# Changing a helical minibinder against a Pseudoalteromonas EF-hand protein

The starting design is a 63-residue minibinder that lays two helices across strands of an EF-hand domain-containing protein from Pseudoalteromonas. The structures and binding outcomes here come from computer prediction, and none has been measured.

Target sequence: MPYMKNYLLSAATLGLLSTSTLANAHLMVAEHGTLNFIDNNVFIVLSIPMSAFKRVDENKDGKVSIIEFNAHKKLIAKRVKKNVYLADHQYKFTIDGLLLNPEASHTHKSNNIDQVTITGRYSLPSKLTKVNFNVKLFSNNEHKQHYQITAVNKTQKLTHQFELSPMSPFSKVFTN

Starting binder: MDEEEAKIYLENLKFLRIFMKDDKETGDYSEEVRKLVRKAYKSLRKRLKKYLKENGLSEEVLN

Predicted starting complex, target first:
């Protein structure tokens, strides 16, 4: 019986590795982010596609200039605080010290903003042991609908990677 | 940027530096994440430097 269990587990592992190859191909186009836990603070860095921010394009040319970005900076920040959060079963934790860094595209004759890199932190209660990370900001561009998140807990020396997408816009930060 | 916001940014900067230093030893970040974090650190530092200069404050706190 132990050897039968080991063979079945091995076969399931190989099958999962095959599906992981397809998932890895999807991750090659992912936007990246990190959650860095130390004590009661969580420091976030996240790249968000500019196209995830609907109705920022005032002239409707499908492009967002630095001028248009700056004109909507407060609206963009408000949408990030609302839609990029940590939560447990009772509370939602929003970003403090949010900084928006527009990333210009260098394609052709325009310096359109392609992405916004955000930084900030979450302050958590000292006894909080389980949180999930939520991102409710997705581009309509199918190649820009995935976030690959790396979570690091400095005190416990834990690292966990997970993906968010429109079909799964939240995940437990750590599985344990 | 006001004074309270600058204090939060400074805390974020100091902790990003710690995680970047730890990554050199642990290798927790992928190359893509490492590049993202480094860029975020530089942007945050630049914004704080501008604030300090505009208000005639010492830049030593950035080190």
């Amino acid at each position: 019986m132990p050897y039968m269990k080991n063979y079945l587990l091995s076969a399931a592992t190989l099958g999962l590795l095959s599906t992981s190859t397809l998932a890895n191909a999807h991750l090659m186009v992912a936007e990246h982010g990190t959650l860095n836990f130390i004590d009661n603070n969580v420091f976030i860095v996240l790249s968000i596609p500019m196209s995830a921010f609907k109705r920022v394009d005032e002239n409707k040319d499908g492009k967002v200039s630095i001028i248009e970005f700056n004109a909507h900076k407060k609206l963009i920040a408000k949408r990030v605080k609302k839609n990029v959060y940590l939560a447990d079963h009772q509370y939602k934790f929003t970003i403090d010290g949010l900084l928006l860094n527009p990333e210009a595209s260098h394609t052709h004759k325009s310096n359109n903003i392609d992405q916004v890199t955000i930084t900030g932190r979450y302050s958590l209660p000292s006894k909080l042991t389980k949180v999930n990370f939520n991102v409710k900001l997705f581009s309509n561009n199918e190649h820009k609908q995935h976030y690959q998140i790396t979570a690091v807990n400095k005190t416990q020396k834990l690292t966990h990677q997970f993906e968010l997408s429109p079909m799964s816009p939240f995940s437990k930060v750590f599985t344990n | 940027m006001d004074e309270e916001e600058a204090k939060i940014y400074l805390e974020n900067l100091k902790f990003l530096r710690i995680f970047m230093k730890d990554d050199k030893e642990t290798g927790d970040y992928s190359e893509e994440v490492r590049k993202l974090v480094r860029k975020a650190y530089k942007s945050l530092r630049k914004r704080l430097k501008k604030y300090l200069k505009e208000n005639g404050l010492s830049e030593e706190v950035l080190n």

The binder's first helix runs from the target's Gly97 and Arg121, past Phe43 and Ile38, to Lys154. A loop reaches the target's Asn36 and Val152, and the second helix returns over its His32, Val45 and Asn101. Each mutant is compared with the working design, the best so far, and its change is kept only if predicted binding improves.

## Ile8 to Lys

The binder's Ile8, in the first helix, rests on the target's Gly97 and Arg121. If Ile8 to Lys were the only difference, would binding remain the same?

No, it is predicted to fall sharply. Lys8 forms a salt bridge with the target's Asp96, but the binder loses contacts elsewhere, including a salt bridge to the target's Glu103. A long, positive side chain may fit poorly beside the target's Arg121.

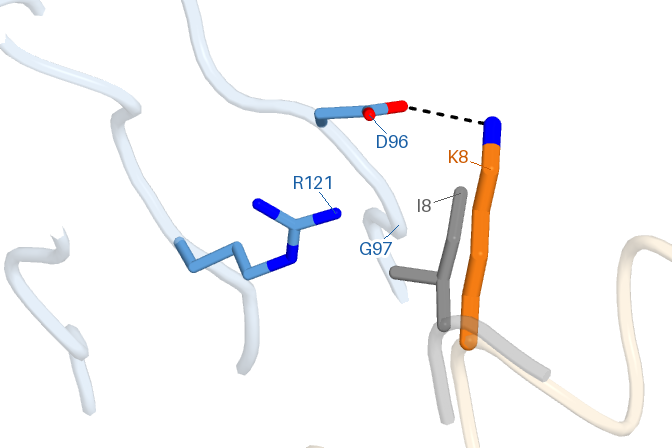
Ile8 to Lys, with the old side chain gray, the new one orange and the target's Asp96, Gly97 and Arg121 blue. The close-ups each come from a single predicted structure, whose polar contacts are dashed; the text goes by what most predictions agree on, which may be fewer bonds.

## Arg47 to Leu

In the binder's second helix, Arg47 lies against the target's Leu99, near the like charge of its Lys73. Could Arg47 to Leu give a tighter hold?

No, the modelled hold is much looser. Leu47 still touches the target's Leu99 and removes the charge repulsion, so the contacts leave this loss unexplained.

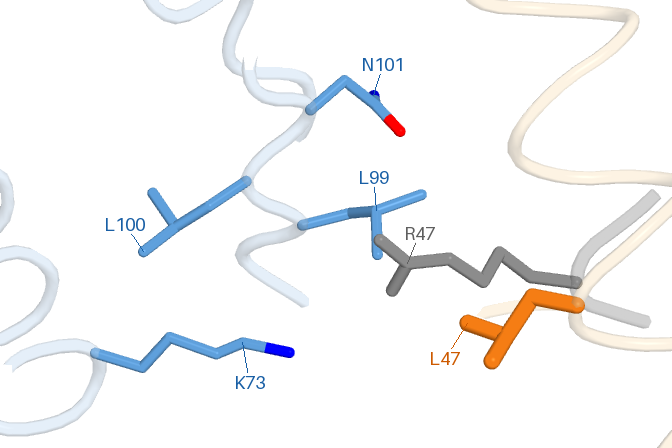
Arg47 to Leu, with the target's Lys73, Leu99, Leu100 and Asn101.

## Phe15 to Glu

The binder's Phe15, midway along the first helix, sits on the target's Ile38 and Phe43. Does Phe15 to Glu improve binding?

No, it makes predicted binding worse. The binder docks differently, with Glu15 pairing with the target's Lys73 and touching its Leu99. The original hydrophobic patch probably cannot accommodate a charge.

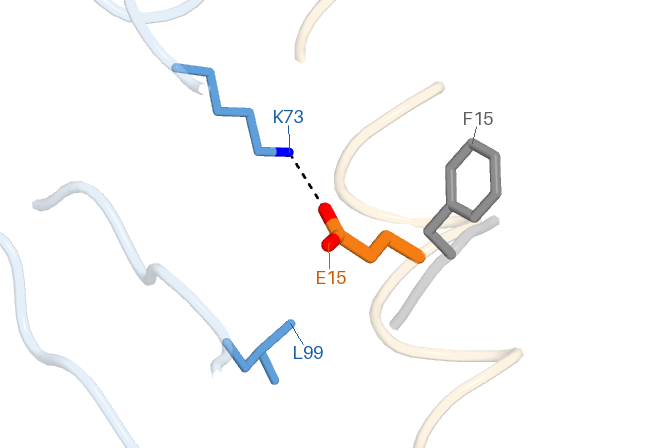
Phe15 to Glu near the target's Lys73 and Leu99, with the old binder overlaid on the new pose.

## Phe15 to Tyr

If the binder carried Phe15 to Tyr, adding a hydroxyl to the ring that meets the target's Ile38 and Phe43, would binding get stronger?

No, it is expected to weaken. Tyr15 keeps both contacts, so the cause is uncertain, though burying a polar group on this oily patch may be costly.

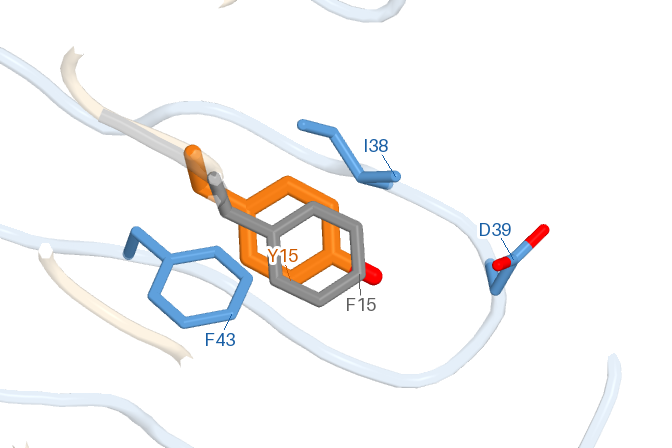
Phe15 to Tyr, with the target's Ile38, Asp39 and Phe43.

## Ala40 to Phe

Ala40, in the binder's second helix, nestles against the target's Val45. How would you describe the impact of Ala40 to Phe?

Strongly negative, by prediction. The ring leaves the target's Val45 for its Asn101, Thr117, Ile118 and Thr119, and the first helix's contacts rearrange. The bulk likely disturbs how both helices settle.

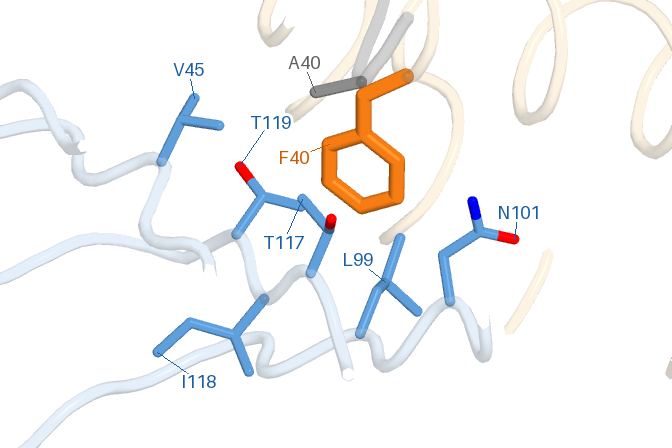
Ala40 to Phe, with the target's Val45, Leu99, Asn101 and Thr117 through Thr119.

## Tyr29 to Met

The binder's loop residue Tyr29 hydrogen-bonds to the target's Asn36. Does the Tyr29 to Met mutant gain or lose affinity?

It loses a great deal of predicted affinity. Met29 only grazes the target's Val152, and the binder's Asp22 loses its salt bridge to the target's Lys154. Without the tyrosine's hydrogen bond, this end probably lacks an anchor.

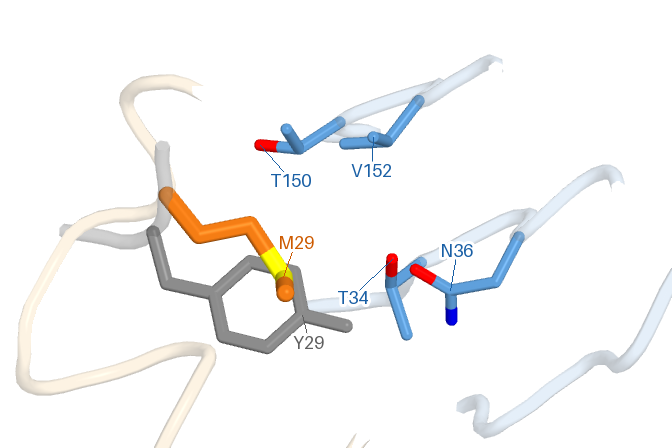
Tyr29 to Met, with the target's Thr34, Asn36, Thr150 and Val152.

## Asp28 to Thr

Asp28, also in the binder's loop, touches the target's Val152 and hydrogen-bonds to its Thr159. With Asp28 to Thr as the sole difference, would binding remain the same?

Yes, computed binding is about the same. Thr28 merely brushes the target's Val152, Thr159 and Gln161, suggesting that the lost bond contributes little.

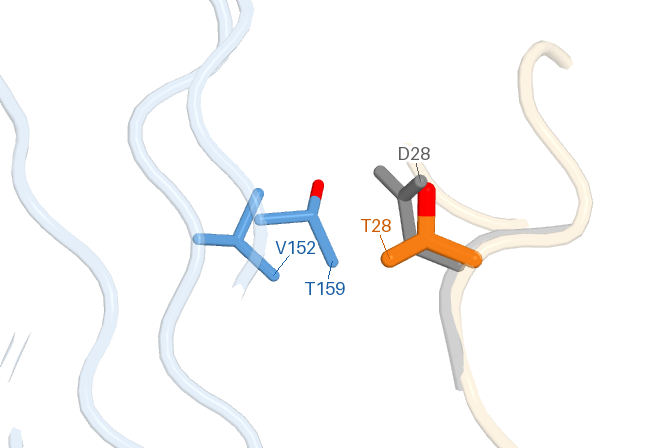
Asp28 to Thr, with the target's Val152 and Thr159.

## Ile8 to Thr

Could Ile8 to Thr, at the binder position facing the target's Gly97 and Arg121, tighten the hold?

Yes, a tighter hold is predicted, and this mutant becomes the working design. Thr8 keeps the target's Gly97 but releases its Arg121, while the binder's Leu16 reaches the target's Val45. Taken with the lysine result, this suggests that a small, uncharged side chain lets the helix seat better.

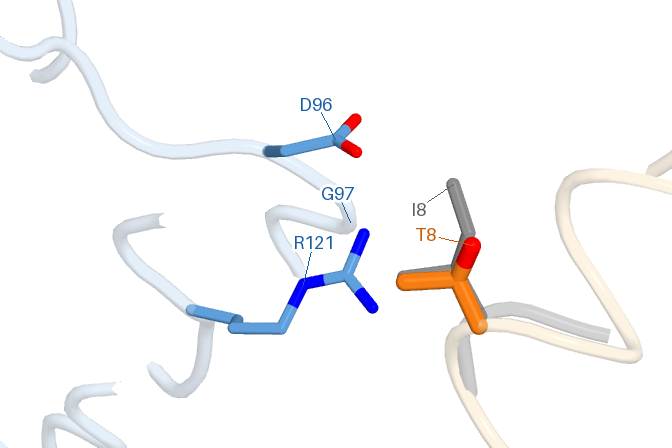
Ile8 to Thr, with the target's Asp96, Gly97 and Arg121.

## Asn12 to Glu

One turn along from Thr8, the binder's Asn12 leans on the target's Phe43. Does Asn12 to Glu improve binding?

No, it makes modelled binding far worse. Glu12 touches the target's Phe43 and Gly120 but forms no salt bridge, and the binder's Glu11 loses its bridge to the target's Arg121. An unpaired charge here is the likely problem.

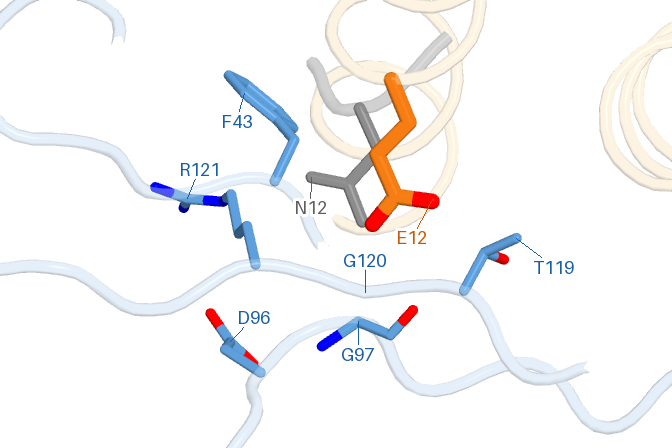
Asn12 to Glu, with the target's Phe43, Asp96, Gly97 and Thr119 through Arg121.

## Glu32 to Phe

Early in the binder's second helix, Glu32 lies against the target's His32. Would Glu32 to Phe make binding stronger?

No, it is predicted to weaken greatly. The ring still meets the target's His32, but the binder's Leu16 and Phe19 lose contact with the target's Val45 and Val152, respectively. The bulkier group may unsettle the neighboring helix.

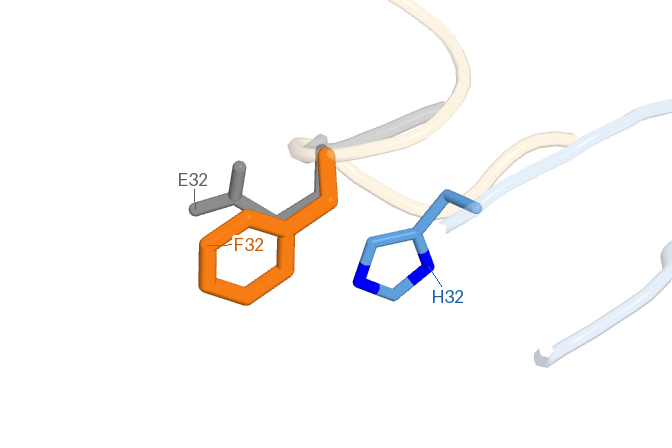
Glu32 to Phe, with the target's His32.

## Ser30 to Asp

The binder's Ser30 sits in the loop and has no lasting contact with the target. What is the impact of Ser30 to Asp?

Very negative, according to the prediction. Asp30 scarcely reaches the target's Gln161, while the binder's Leu16 and Phe19 lose contacts. An altered loop shape could be responsible, but the contacts cannot establish that.

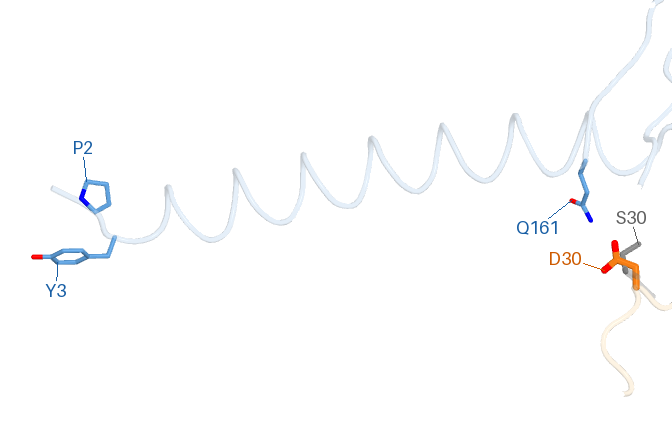
Ser30 to Asp, with the target's Pro2, Tyr3 and Gln161.

## Asn12 to His

The binder's Asn12 still rests on the target's Phe43. Does the Asn12 to His mutant gain or lose affinity?

It gains predicted affinity, so His12 joins Thr8 in the working design. The binder shifts, and His12 fits against the target's Phe43, Leu99 and Thr119, hydrogen-bonding to Thr119 and the Gly97 backbone. The binder's Tyr9 gives up a hydrogen bond to the target's backbone. Histidine probably succeeds by combining a flat packing surface with polar nitrogens, without glutamate's negative charge.

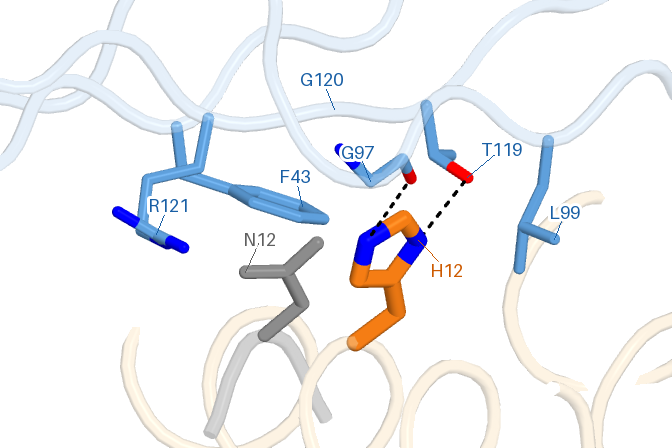
Asn12 to His, with the target's Phe43, Gly97, Leu99 and Thr119 through Arg121.

## Glu5 to Arg

Near the start of the binder's first helix, Glu5 just brushes the target's Leu99. If Glu5 to Arg were the only difference, would binding remain the same?

Yes, it is expected to stay much the same. Arg5 only skims the target's Leu98 and Leu99, probably too far out for the charge reversal to matter.

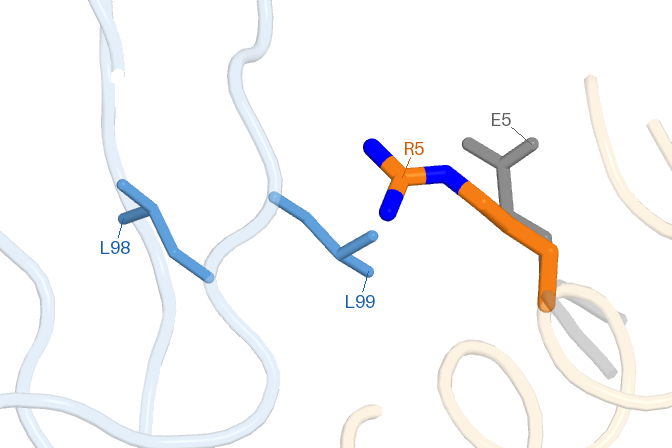
Glu5 to Arg, with the target's Leu98 and Leu99.

## Ile18 to Glu

In the working design, the binder's Ile18 extends from the first helix onto the target's Ile38. Could Ile18 to Glu give a tighter hold?

No, the computed hold is far looser. Glu18 finds no stable partner, and the binder's Glu11 loses its salt bridge to the target's Arg121. Covering the target's Ile38 seems to call for a nonpolar side chain.

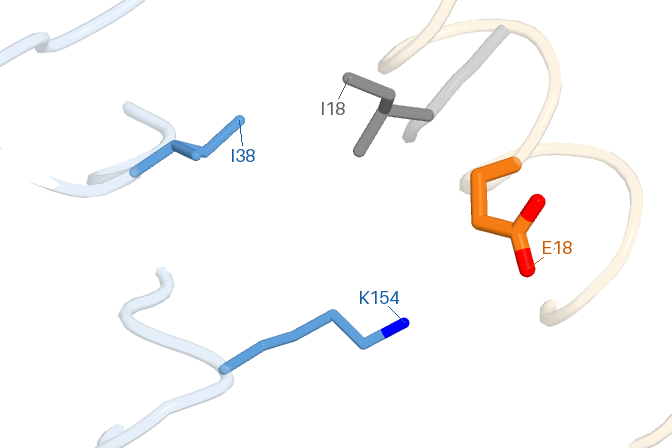
Ile18 to Glu, with the target's Ile38 and Lys154.

## Phe19 to Leu

Next along that helix, the binder's Phe19 now lies on the target's Thr34. Does Phe19 to Leu improve binding?

Yes, predicted binding improves, and the working design takes on Leu19. It settles against the target's Asn36 and Phe43, while the binder's Tyr29 moves onto the target's Thr34 and regains its hydrogen bond to Asn36. The smaller side chain plausibly makes room for the tyrosine.

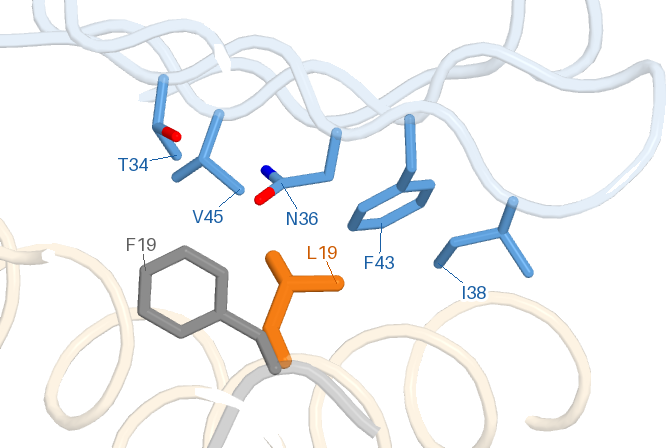
Phe19 to Leu, with the target's Thr34, Asn36, Ile38, Phe43 and Val45.

## Glu5 to Val

The binder's Glu5 remains in glancing contact with the target's Leu99. If it carried Glu5 to Val, would binding get stronger?

No, modelled binding stays about level. Val5 hardly reaches the target's Leu99 either, consistent with a peripheral position.

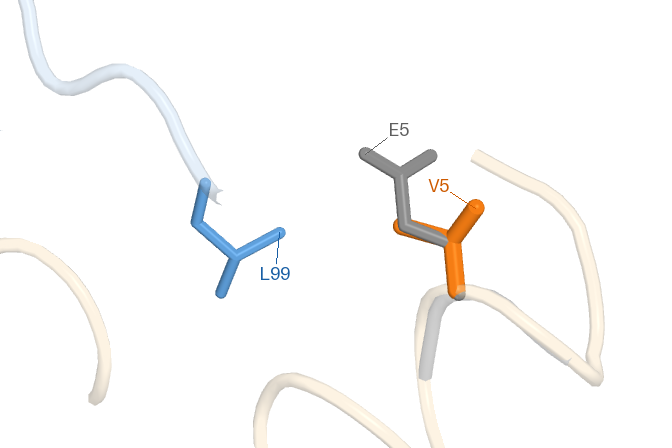
Glu5 to Val, with the target's Leu99.

## Phe15 to Leu

The binder's Phe15 now touches the target's Ile38, Asn41, Phe43 and Arg121. How would you describe the impact of Phe15 to Leu?

Negligible, as far as the prediction shows, so Phe15 stays. Leu15 retains only the target's Phe43. Given the earlier glutamate and tyrosine results, being nonpolar seems to matter more here than having a ring.

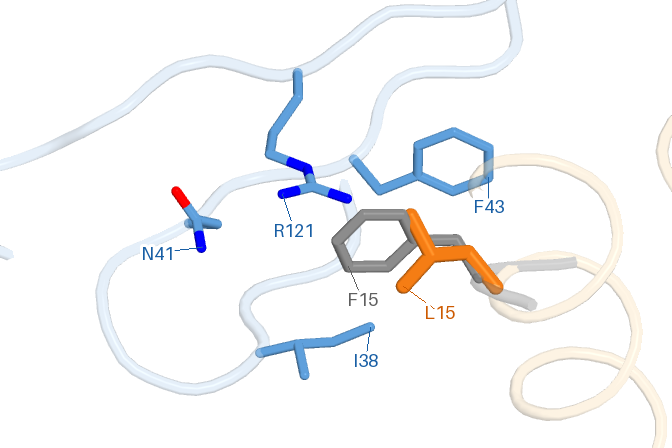
Phe15 to Leu, with the target's Ile38, Asn41, Phe43 and Arg121.

## Ser43 to Tyr

Ser43, in the binder's second helix, hydrogen-bonds to the target's Asn101. Does the Ser43 to Tyr mutant gain or lose affinity?

Neither, as predicted affinity is essentially unchanged. Tyr43 lies against the target's Asn101 and Pro102, and this packing may offset the lost bond.

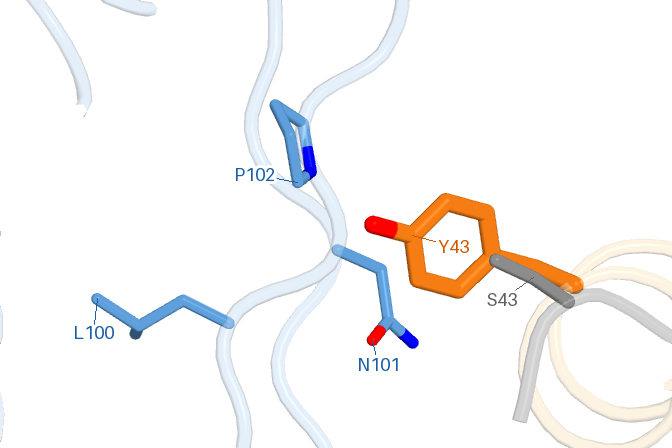
Ser43 to Tyr, with the target's Leu100, Asn101 and Pro102.

## Leu19 to Asn

The binder's Leu19 contacts the target's Asn36 and Phe43. With Leu19 to Asn as the only difference, would binding remain the same?

Yes, it is computed to be similar, and Leu19 stays. Asn19 keeps only the target's Asn36, suggesting that leucine's advantage over phenylalanine comes more from size than from hydrophobicity.

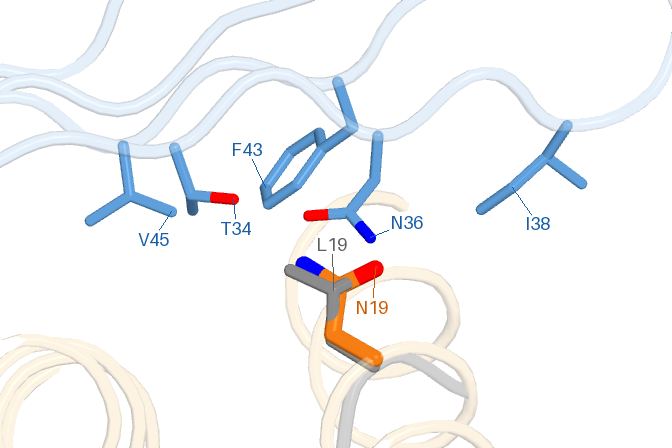
Leu19 to Asn, with the target's Thr34, Asn36, Ile38, Phe43 and Val45.

## The resulting design

The best design combines Ile8 to Thr, Asn12 to His and Phe19 to Leu. It is predicted to bind far better than the starting design, and its interface is modelled with confidence.

Final binder: MDEEEAKTYLEHLKFLRILMKDDKETGDYSEEVRKLVRKAYKSLRKRLKKYLKENGLSEEVLN

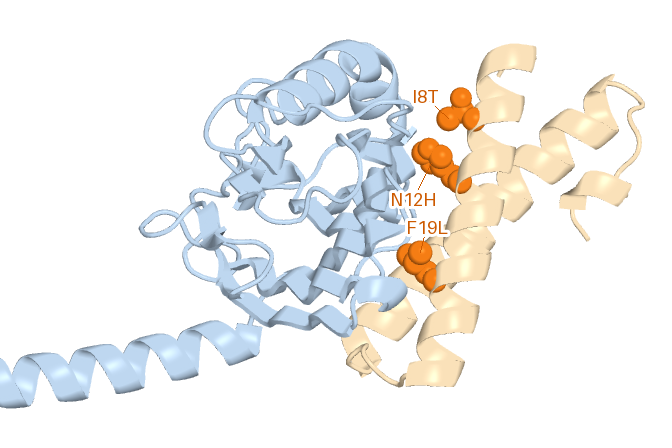
The final complex, with the target pale blue, the binder pale orange and the changed side chains as orange spheres.

## What this target wants from a binder

The predictions favor a closely seated first helix. Binder position 8 does best small and uncharged beside the target's Gly97, and position 12 suits a histidine that both packs and hydrogen-bonds. Positions 15 and 18 favor nonpolar side chains over the target's Phe43 and Ile38. A medium-sized residue at 19 appears to leave the binder's Tyr29 room to reach the target's Asn36.

Around this core, the final model has salt bridges from the binder's Glu11 to the target's Arg121, from Asp22 and Glu25 to its Lys154, and from Lys39 to its Glu103. The binder's Arg47, which now hydrogen-bonds to the target's Asn101 and Leu100 backbone, looks worth keeping, as does the binder's Ser30.

Binder positions 5, 28 and 43 tolerate the changes tried. The predictions argue against lysine at 8, glutamate at 12, 15 or 18, tyrosine at 15, methionine at 29, and phenylalanine at 32 or 40.